# Mutating a minibinder against a MarR family regulator

The target was a DNA-binding transcriptional regulator of the MarR family from Bacteroidota, possibly a single domain of it. The site spanned several helices and their neighbouring loops, mixing nonpolar patches with polar and charged side chains.

Target sequence: MKLEEEIKQSKFETERQKAILNVIYTANWIGSIQHKIFKKYKLTSPQYNVLRILRGKFPDPLTVSSIQERMLDKMSNASRLVDKLVEKGYAERSTCMYDRRQVDVVITSAGQKLLKEIEPELLDFHNAEMVLTEQDAAAVNEALDKIRG

Starting binder, 67 residues in three helices: QTPKEYMEEFFRALDELFEELAKQAKRNGEDPEGVRRFFRRILDFQQRQYPDDEDAQKLIRELRRKQ

Modelled complex:
């Protein structure tokens, strides 16, 4: 559905304004679809992202600060997300051997199993819902990178 | 910059953008409710992303109350 139809607005000051709104609309649309998948597993998208980061370094642990630095979503509080994931049994923490002021975090086998269950569903859903050719996707990537300079 | 600071900046910028869009709709003879409904859908989504973040929940409630 076109942006104009979704927000009942046909006039924009510039194409740049329309493009920014379209990015915002599309990010919300994609996120809402992904949320339906994560909800089945009692997860949020930021929680899933933390598990992906931890698996990427497994068997090496990460500190909460290191997780925070790697978060795509800068508004996510990694400490709070880790607390919830530990509560659910998907991550565990221990005192860092080299700096007792820091906490080491590692994904559990339950967390790794959870990711293996979710990932095929995300891939299937994305392939079914996101209709972009590779050429169109490349052009979108180039344009979006230009927005940030 | 902390997650809370990013969040405050993000929502402030969104609130200002959608307020201006509502004004533009009125100037153009269009109903601003479409833009306001779109903003509420964004707030709904963000609220679901941070269920355990009291700062996020408080901020989103304040923005929603203004609508």
């Amino acid at each position: 559905m076109k942006l104009e139809e979704e927000i009942k607005q046909s006039k924009f000051e510039t194409e740049r304004q329309k493009a920014i709104l379209n990015v915002i609309y599309t990010a919300n649309w994609i996120g809402s679809i992904q949320h339906k998948i994560f909800k089945k597993y009692k997860l949020t998208s930021p929680q899933y992202n933390v598990l992906r980061i931890l698996r990427g370094k497994f068997p090496d642990p990460l500190t909460v600060s290191s997780i925070q630095e790697r978060m795509l979503d800068k508004m996510s509080n990694a400490s709070r997300l880790v607390d919830k994931l530990v509560e659910k049994g998907y991550a565990e923490r221990s005192t860092c051997m080299y700096d007792r002021r820091q906490v080491d975090v590692v994904i559990t086998s339950a967390g790794q199993k959870l990711l293996k269950e979710i990932e095929p569903e995300l891939l299937d859903f994305h392939n079914a819902e996101m209709v972009l050719t590779e050429q169109d996707a490349a052009a979108v990537n180039e344009a979006l990178d230009k927005i940030r300079g | 910059q902390t997650p809370k600071e990013y969040m405050e900046e993000f929502f402030r910028a969104l609130d200002e953008l959608f307020e201006e869009l509502a004004k533009q709709a009125k100037r153009n003879g269009e109903d601003p409710e479409g833009v306001r409904r779109f903003f509420r859908r964004i707030l709904d989504f963000q609220q679901r992303q941070y269920p355990d973040d009291e700062d996020a929940q408080k901020l989103i409630r304040e923005l929603r109350r203004k609508q």

All structures were predicted and all binding outcomes inferred from them, with nothing measured. Each variant was made from the best design so far, the parent, and compared with it. Residues belong to the binder unless assigned to the target.

## Arg41 to Ser, Arg48 to Ser, Gln49 to Tyr

These helix 2 mutations left the predicted hold neither tighter nor looser, and the parent stayed. Ser48 still lay against target His35 but lost the arginine's hydrogen bond to it. Tyr49 added target Ser45 to the existing contact with Pro46, while position 41 remained peripheral. Gain and loss may have cancelled.

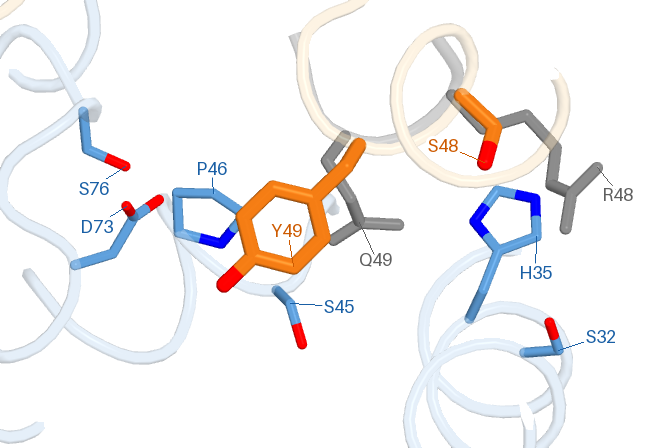
Gln49 to Tyr and Arg48 to Ser near target His35, Ser45 and Pro46, with old side chains gray, new ones orange and target residues blue. These views use one predicted model apiece and draw its polar contacts as dashes; the text goes by what most predictions agree on, which may be fewer bonds.

## Gln24 to Asp, Phe38 to Met, Ile42 to Val

Carrying these mutations, the binder was greatly impaired in predicted binding and was discarded. It could not be placed reliably on the target. In the parent, Phe38 of helix 2 had rested on target Ile7, Ile24 and Tyr25, and Gln24 of helix 1 on target Glu13. An aspartate there might have been repelled, but no cause was isolated.

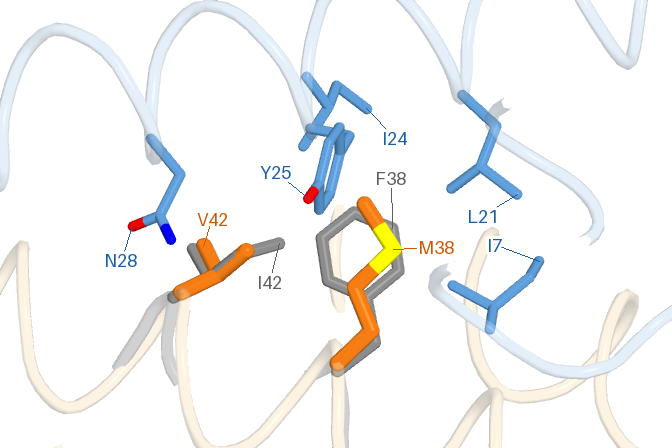
Phe38 to Met and Ile42 to Val, with target Ile7, Ile24, Tyr25 and Asn28.

## Arg41 to Ser, Phe45 to Leu, Arg48 to Leu

Modelled binding moved upward, and this variant became the parent. Ser41 now hydrogen-bonded to target Asn28. Leu45 kept the phenylalanine's contacts with target Asn28 and Gly31 but exchanged Ser32 for His35, against which Leu48 also lay, without the arginine's hydrogen bond. Gln49 gained a bond to the backbone of target Ser45. Smaller side chains may have let helix 2 settle better, though the gain belonged to the set.

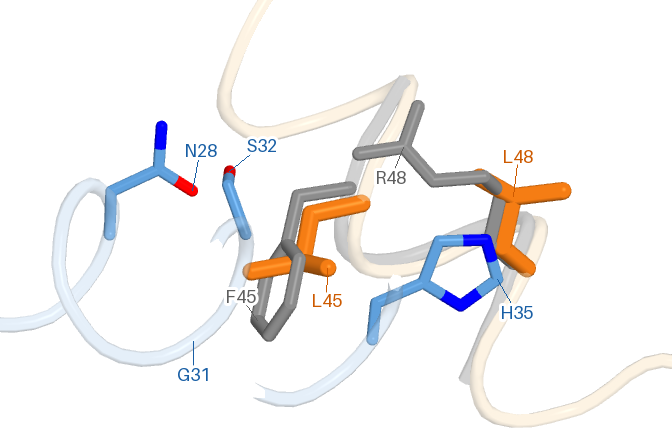
Phe45 to Leu and Arg48 to Leu, with target Asn28, Gly31, Ser32 and His35.

## Arg37 to Gly, Gln49 to Glu

The predicted grip was about the same, so neither mutation was kept. Glu49 retained the glutamine's contacts and added hydrogen bonds to target His35 and Ser45, both suitable partners for a carboxylate. Arg37 had only grazed target Lys8, but glycine tends to destabilize helices and may have offset any benefit.

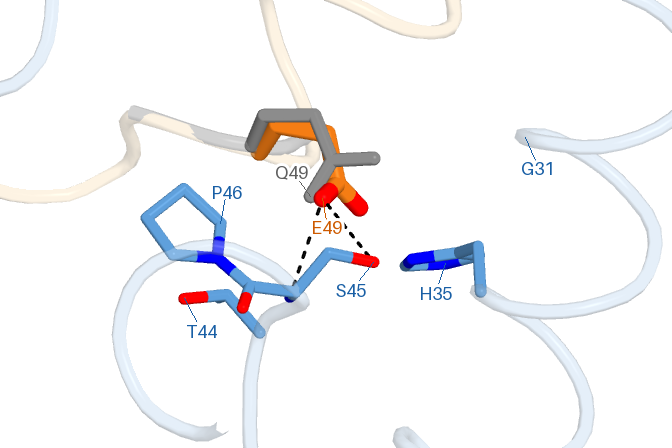
Gln49 to Glu, with target His35, Ser45 and Pro46.

## Phe38 to Tyr, Leu48 to Val

With this pair, the binder was expected to bind less well, and the parent stood. Tyr38 kept target Ile7 and Tyr25 but lost Ile24, while Val48 still met target His35. The bond from Ser41 to target Asn28 disappeared. Either the added hydroxyl or valine's poorer fit in a helix could have shifted helix 2.

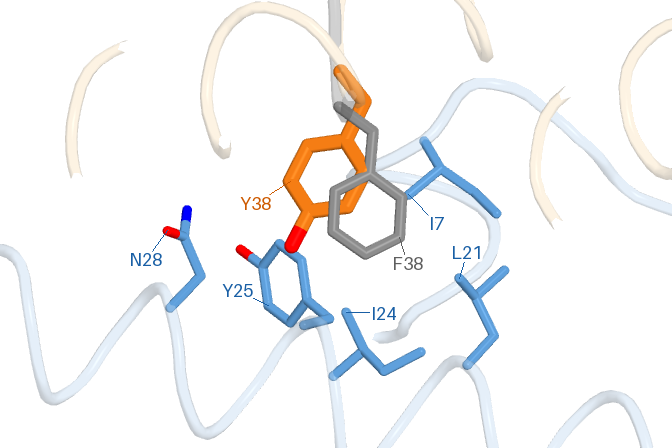
Phe38 to Tyr, with target Ile7, Leu21, Ile24 and Tyr25.

## Leu17 to Tyr, Glu20 to Lys

Computed binding moved neither up nor down, and these helix 1 mutations were set aside. Tyr17 leaned on target Ile24, which leucine had only brushed. Lys20 removed a like-charge pairing with target Glu13 but found no lasting partner. Both changes looked helpful, and the contacts did not explain the lack of gain.

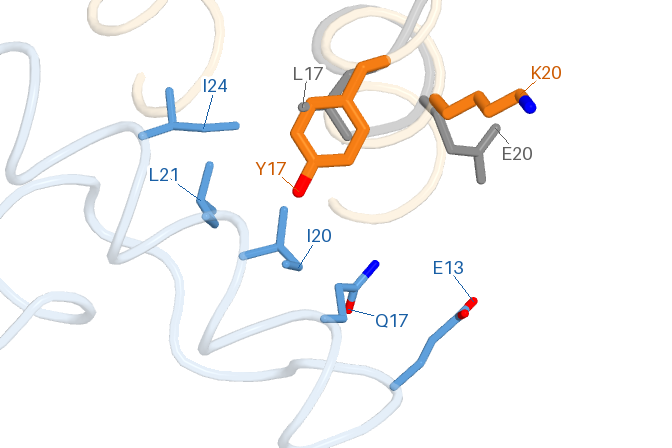
Leu17 to Tyr and Glu20 to Lys, with target Glu13, Leu21 and Ile24.

## Ala25 to Phe, Gln49 to Glu

The predicted hold was tighter, and both mutations passed into a new parent. Ala25 in helix 1 had scarcely reached target Gln9, whereas Phe25 spread across the target loop at Gln9, Lys11 and Phe12. Nearby, Asn28 and Glu30 gained hydrogen bonds with target Lys11. Glu49 again bonded to target His35. Because it had brought no gain alongside Gly37, the new ring was the likelier contributor, although neither mutation was tested alone.

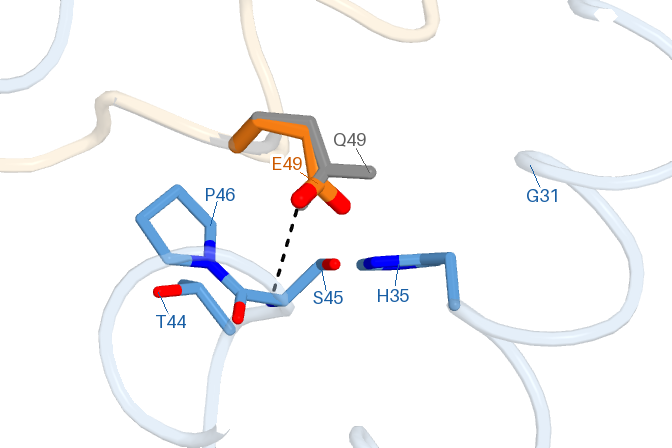
Gln49 to Glu, with target His35, Thr44, Ser45 and Pro46.

## Lys4 to Asp, Glu30 to His, Phe38 to His

This variant was severely impaired in modelled binding and was dropped. Asp4 in helix 1 gained a salt bridge to target Arg80, and His38 kept the phenylalanine's partners except target Leu21. His30, in the loop after helix 1, lost the glutamate's hydrogen bonds to target Ser10 and Lys11. Phe25 and Asn28 also let go of target Lys11, suggesting that the loop's release drove the decline.

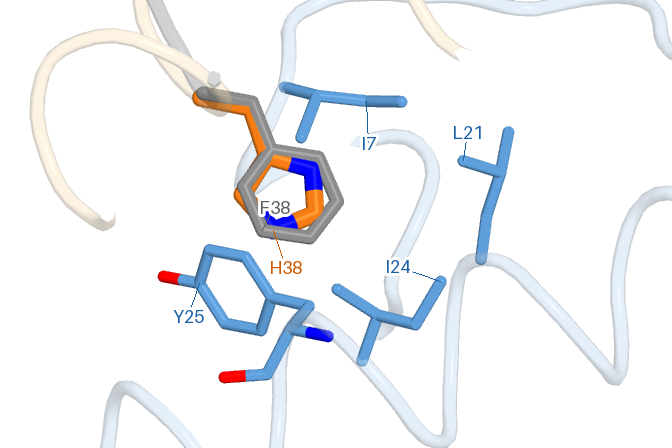
Phe38 to His, with target Ile7, Leu21, Ile24 and Tyr25.

## Phe25 to Leu, Phe38 to His, Arg65 to Ala

Predicted binding moved downward, leaving the parent in place. Leu25 reached only target Gln9, giving up Lys11 and Phe12, and Asn28 again lost contacts with target Lys11. His38 missed target Leu21, while position 65 in helix 3 had no steady partner before or after. Leucine was perhaps too small to cover the target loop.

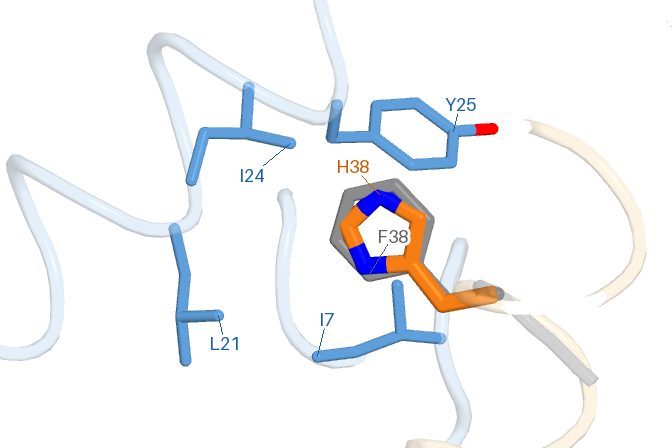
Phe38 to His, with target Ile7, Leu21, Ile24 and Tyr25.

## Phe38 to His, Ile42 to Val

The computed hold was essentially unchanged, and the parent was retained. His38 preserved all the phenylalanine's partners, and Val42, like isoleucine, rested on target Asn28. A more polar ring could thus serve here, which pointed to the accompanying mutations in the earlier His38 variants, unless Val42 was compensating.

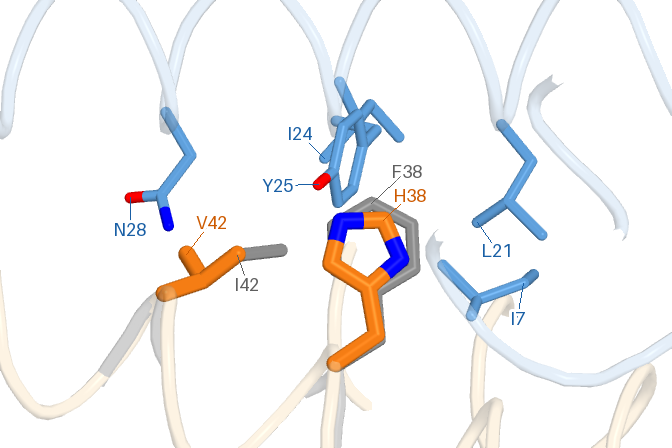
Phe38 to His and Ile42 to Val, with target Ile7, Leu21, Ile24, Tyr25 and Asn28.

## Gln24 to Asn, Val35 to Ala, Leu45 to Gln

Carrying these, the binder was predicted to bind far more weakly, and none was kept. The shorter Asn24 lost a hydrogen bond to target Gln17, and Ala35 in helix 2 lost hold of target Gln9. Gln45 bonded to the backbone of target Gly31 but left Asn28 and His35, while Glu49 lost its bonds to target His35 and Ser45. Both ends of helix 2 seemed to have loosened.

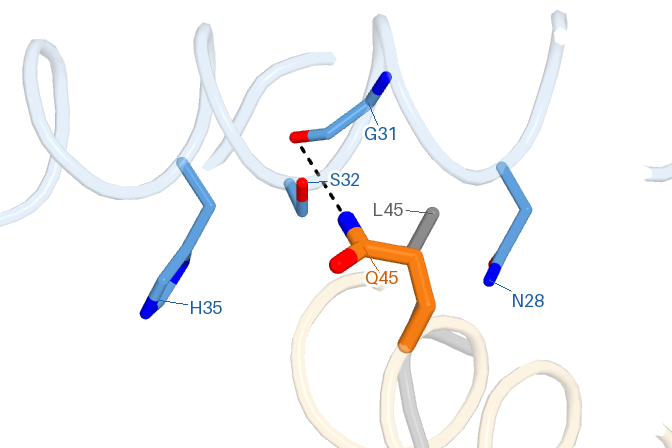
Leu45 to Gln, with target Asn28, Gly31, Ser32 and His35.

## Lys4 to Asp, Leu21 to Val

Modelled binding stayed level, and the parent was unchanged. Asp4 again paired with target Arg80. Val21 in helix 1 kept touching the target's own Leu21 but fell short of its Gln17. The salt bridge may have been worth little, since Asp53 and Asp55 already served that arginine, or lost contacts may have offset it.

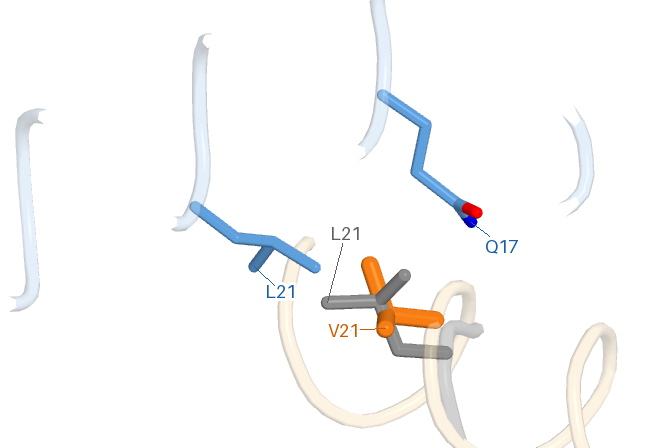
Leu21 to Val, with target Gln17 and Leu21.

## Asp31 to Glu, Leu45 to Phe, Asp53 to Gly

The predicted hold was much looser, and the variant was rejected. No dependable complex emerged. Asp31, in the first loop, had bonded through its backbone to target Gln9, and Asp53, in the second, had paired with target Arg80, which glycine could not do. The starting design had accommodated Phe45, so that ring alone seemed an unlikely explanation.

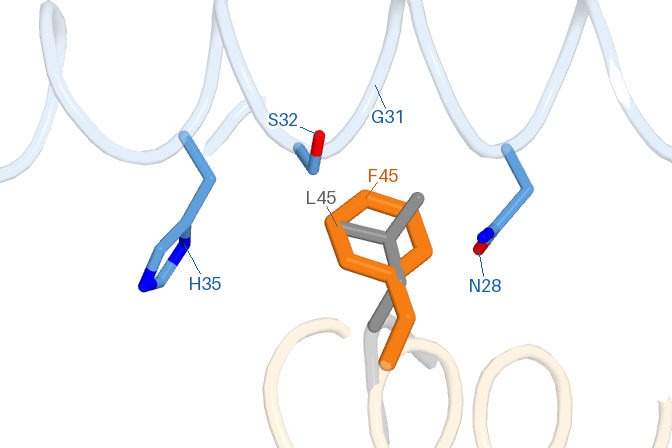
Leu45 to Phe, with target Asn28, Gly31, Ser32 and His35.

## Leu21 to Phe, Glu30 to Val, Glu49 to Lys

This binder was impaired in computed binding and did not replace the parent. Phe21 added a contact with target Ile20. Val30 still touched target Lys11, but its side chain could not replace the glutamate's hydrogen bonds. Lys49 traded bonds with target His35 and Ser45 for a salt bridge to target Asp73. The lost bonds apparently outweighed the additions.

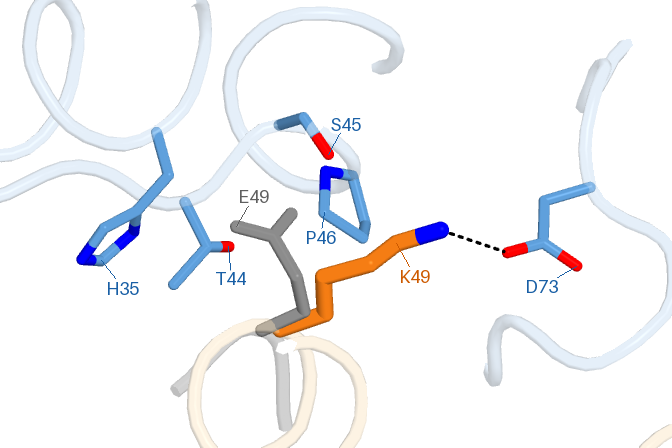
Glu49 to Lys, with target His35, Ser45, Pro46 and Asp73.

## Asn28 to Leu, Phe38 to Ile, Asp53 to Arg

Predicted binding fell steeply, and the parent stayed. The binding position became uncertain, so only the parent's contacts offered clues. Leu28 lacked the amide suited to the backbone of target Lys11, Ile38 removed the ring from the nonpolar patch, and Arg53 put a positive charge where aspartate had paired with target Arg80. Any of these could have contributed.

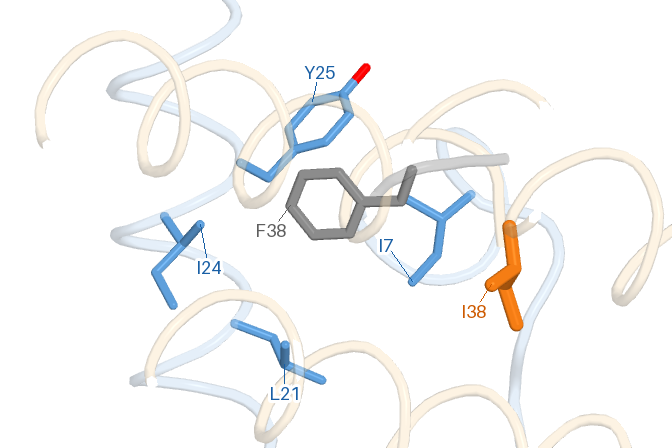
Phe38 to Ile, with the variant laid onto the parent's pose beside target Ile7, Leu21, Ile24 and Tyr25.

## Leu21 to Lys, Phe25 to Tyr, Arg37 to Leu

The modelled grip was far looser, and the mutations were discarded. Lys21 lost target Gln17 and placed a charged side chain against target Leu21, a plausible penalty. Tyr25 bonded to the backbone of target Lys11 but lost Phe12. Position 37 gave up only a glancing contact. These modest changes did not fully explain so large a fall.

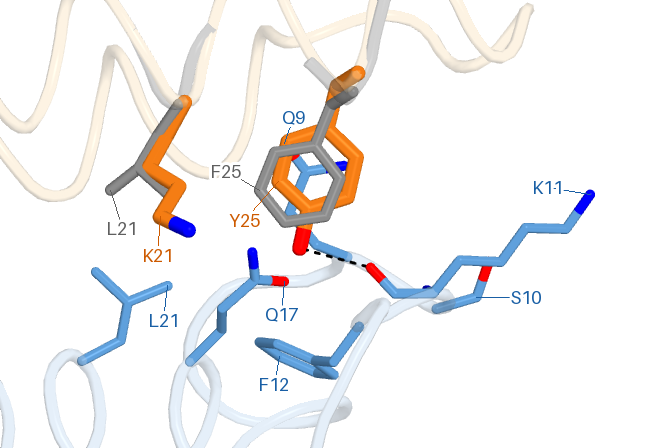
Phe25 to Tyr and Leu21 to Lys, with target Lys11, Phe12, Gln17 and Leu21.

## Pro32 to Leu, Leu48 to His, Tyr50 to Phe

The variant was predicted to bind less well, and the parent was kept. Without a hydroxyl, Phe50 in the second loop lost hydrogen bonds to target Asp73 and Ser76, and it also left target Pro46. His48 still met target His35. Position 32 had hardly touched the target, but removing proline may have relaxed the first loop, since nearby Phe25 slipped off target Lys11 and Phe12.

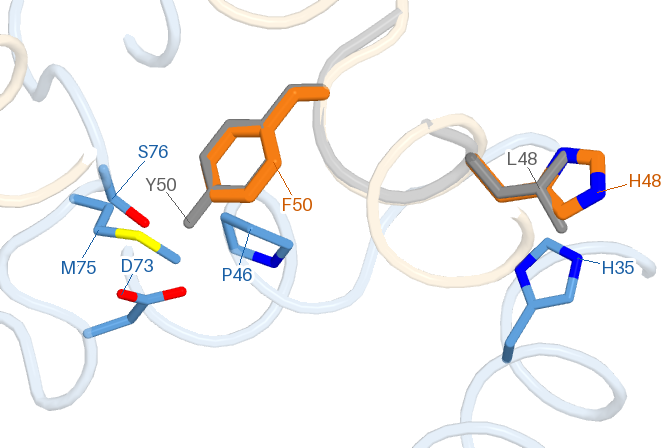
Tyr50 to Phe and Leu48 to His, with target His35, Pro46, Asp73 and Ser76.

## The final design and what the target favored

The best design carried Ala25 to Phe, Arg41 to Ser, Phe45 to Leu, Arg48 to Leu and Gln49 to Glu. It was predicted to bind far better than the starting design, with a confidently modelled interface.

Final sequence: QTPKEYMEEFFRALDELFEELAKQFKRNGEDPEGVRRFFRSILDLQQLEYPDDEDAQKLIRELRRKQ

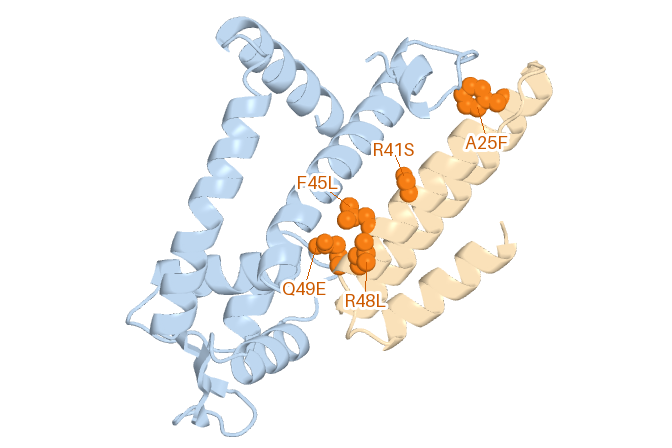
The final complex, with the target pale blue, the binder pale orange and side chains that differ from the start as orange spheres.

Because mutations came in groups, preferences at single positions remained inferences. The predictions favored a firm hold on the target loop from Gln9 to Phe12, with phenylalanine at binder position 25 and hydrogen bonding from Asn28 and Glu30. The target patch of Ile7, Leu21, Ile24 and Tyr25 suited a flat ring at position 38, phenylalanine or in one setting histidine, with leucine or valine at position 21.

Along helix 2, the favored combination was Ser41 at target Asn28, leucines at 45 and 48 against target His35, and Glu49 bonding to target His35 and Ser45. Beyond it, the best design kept Tyr50's hydroxyl for target Asp73 and Ser76, and aspartates at 52, 53 and 55 facing target Lys84 and Arg80. Pro3, Tyr6, Met7 and Phe10 covered target Met75 but were never varied.

The predictions argued against removing hydrogen-bonding groups at 28, 30 or 50, shortening 24, 25 or 35, placing lysine at 21 or 49, and giving up the acid at 53. Variants that gained a salt bridge while loosening the hold on the target's Lys11 loop never came out ahead.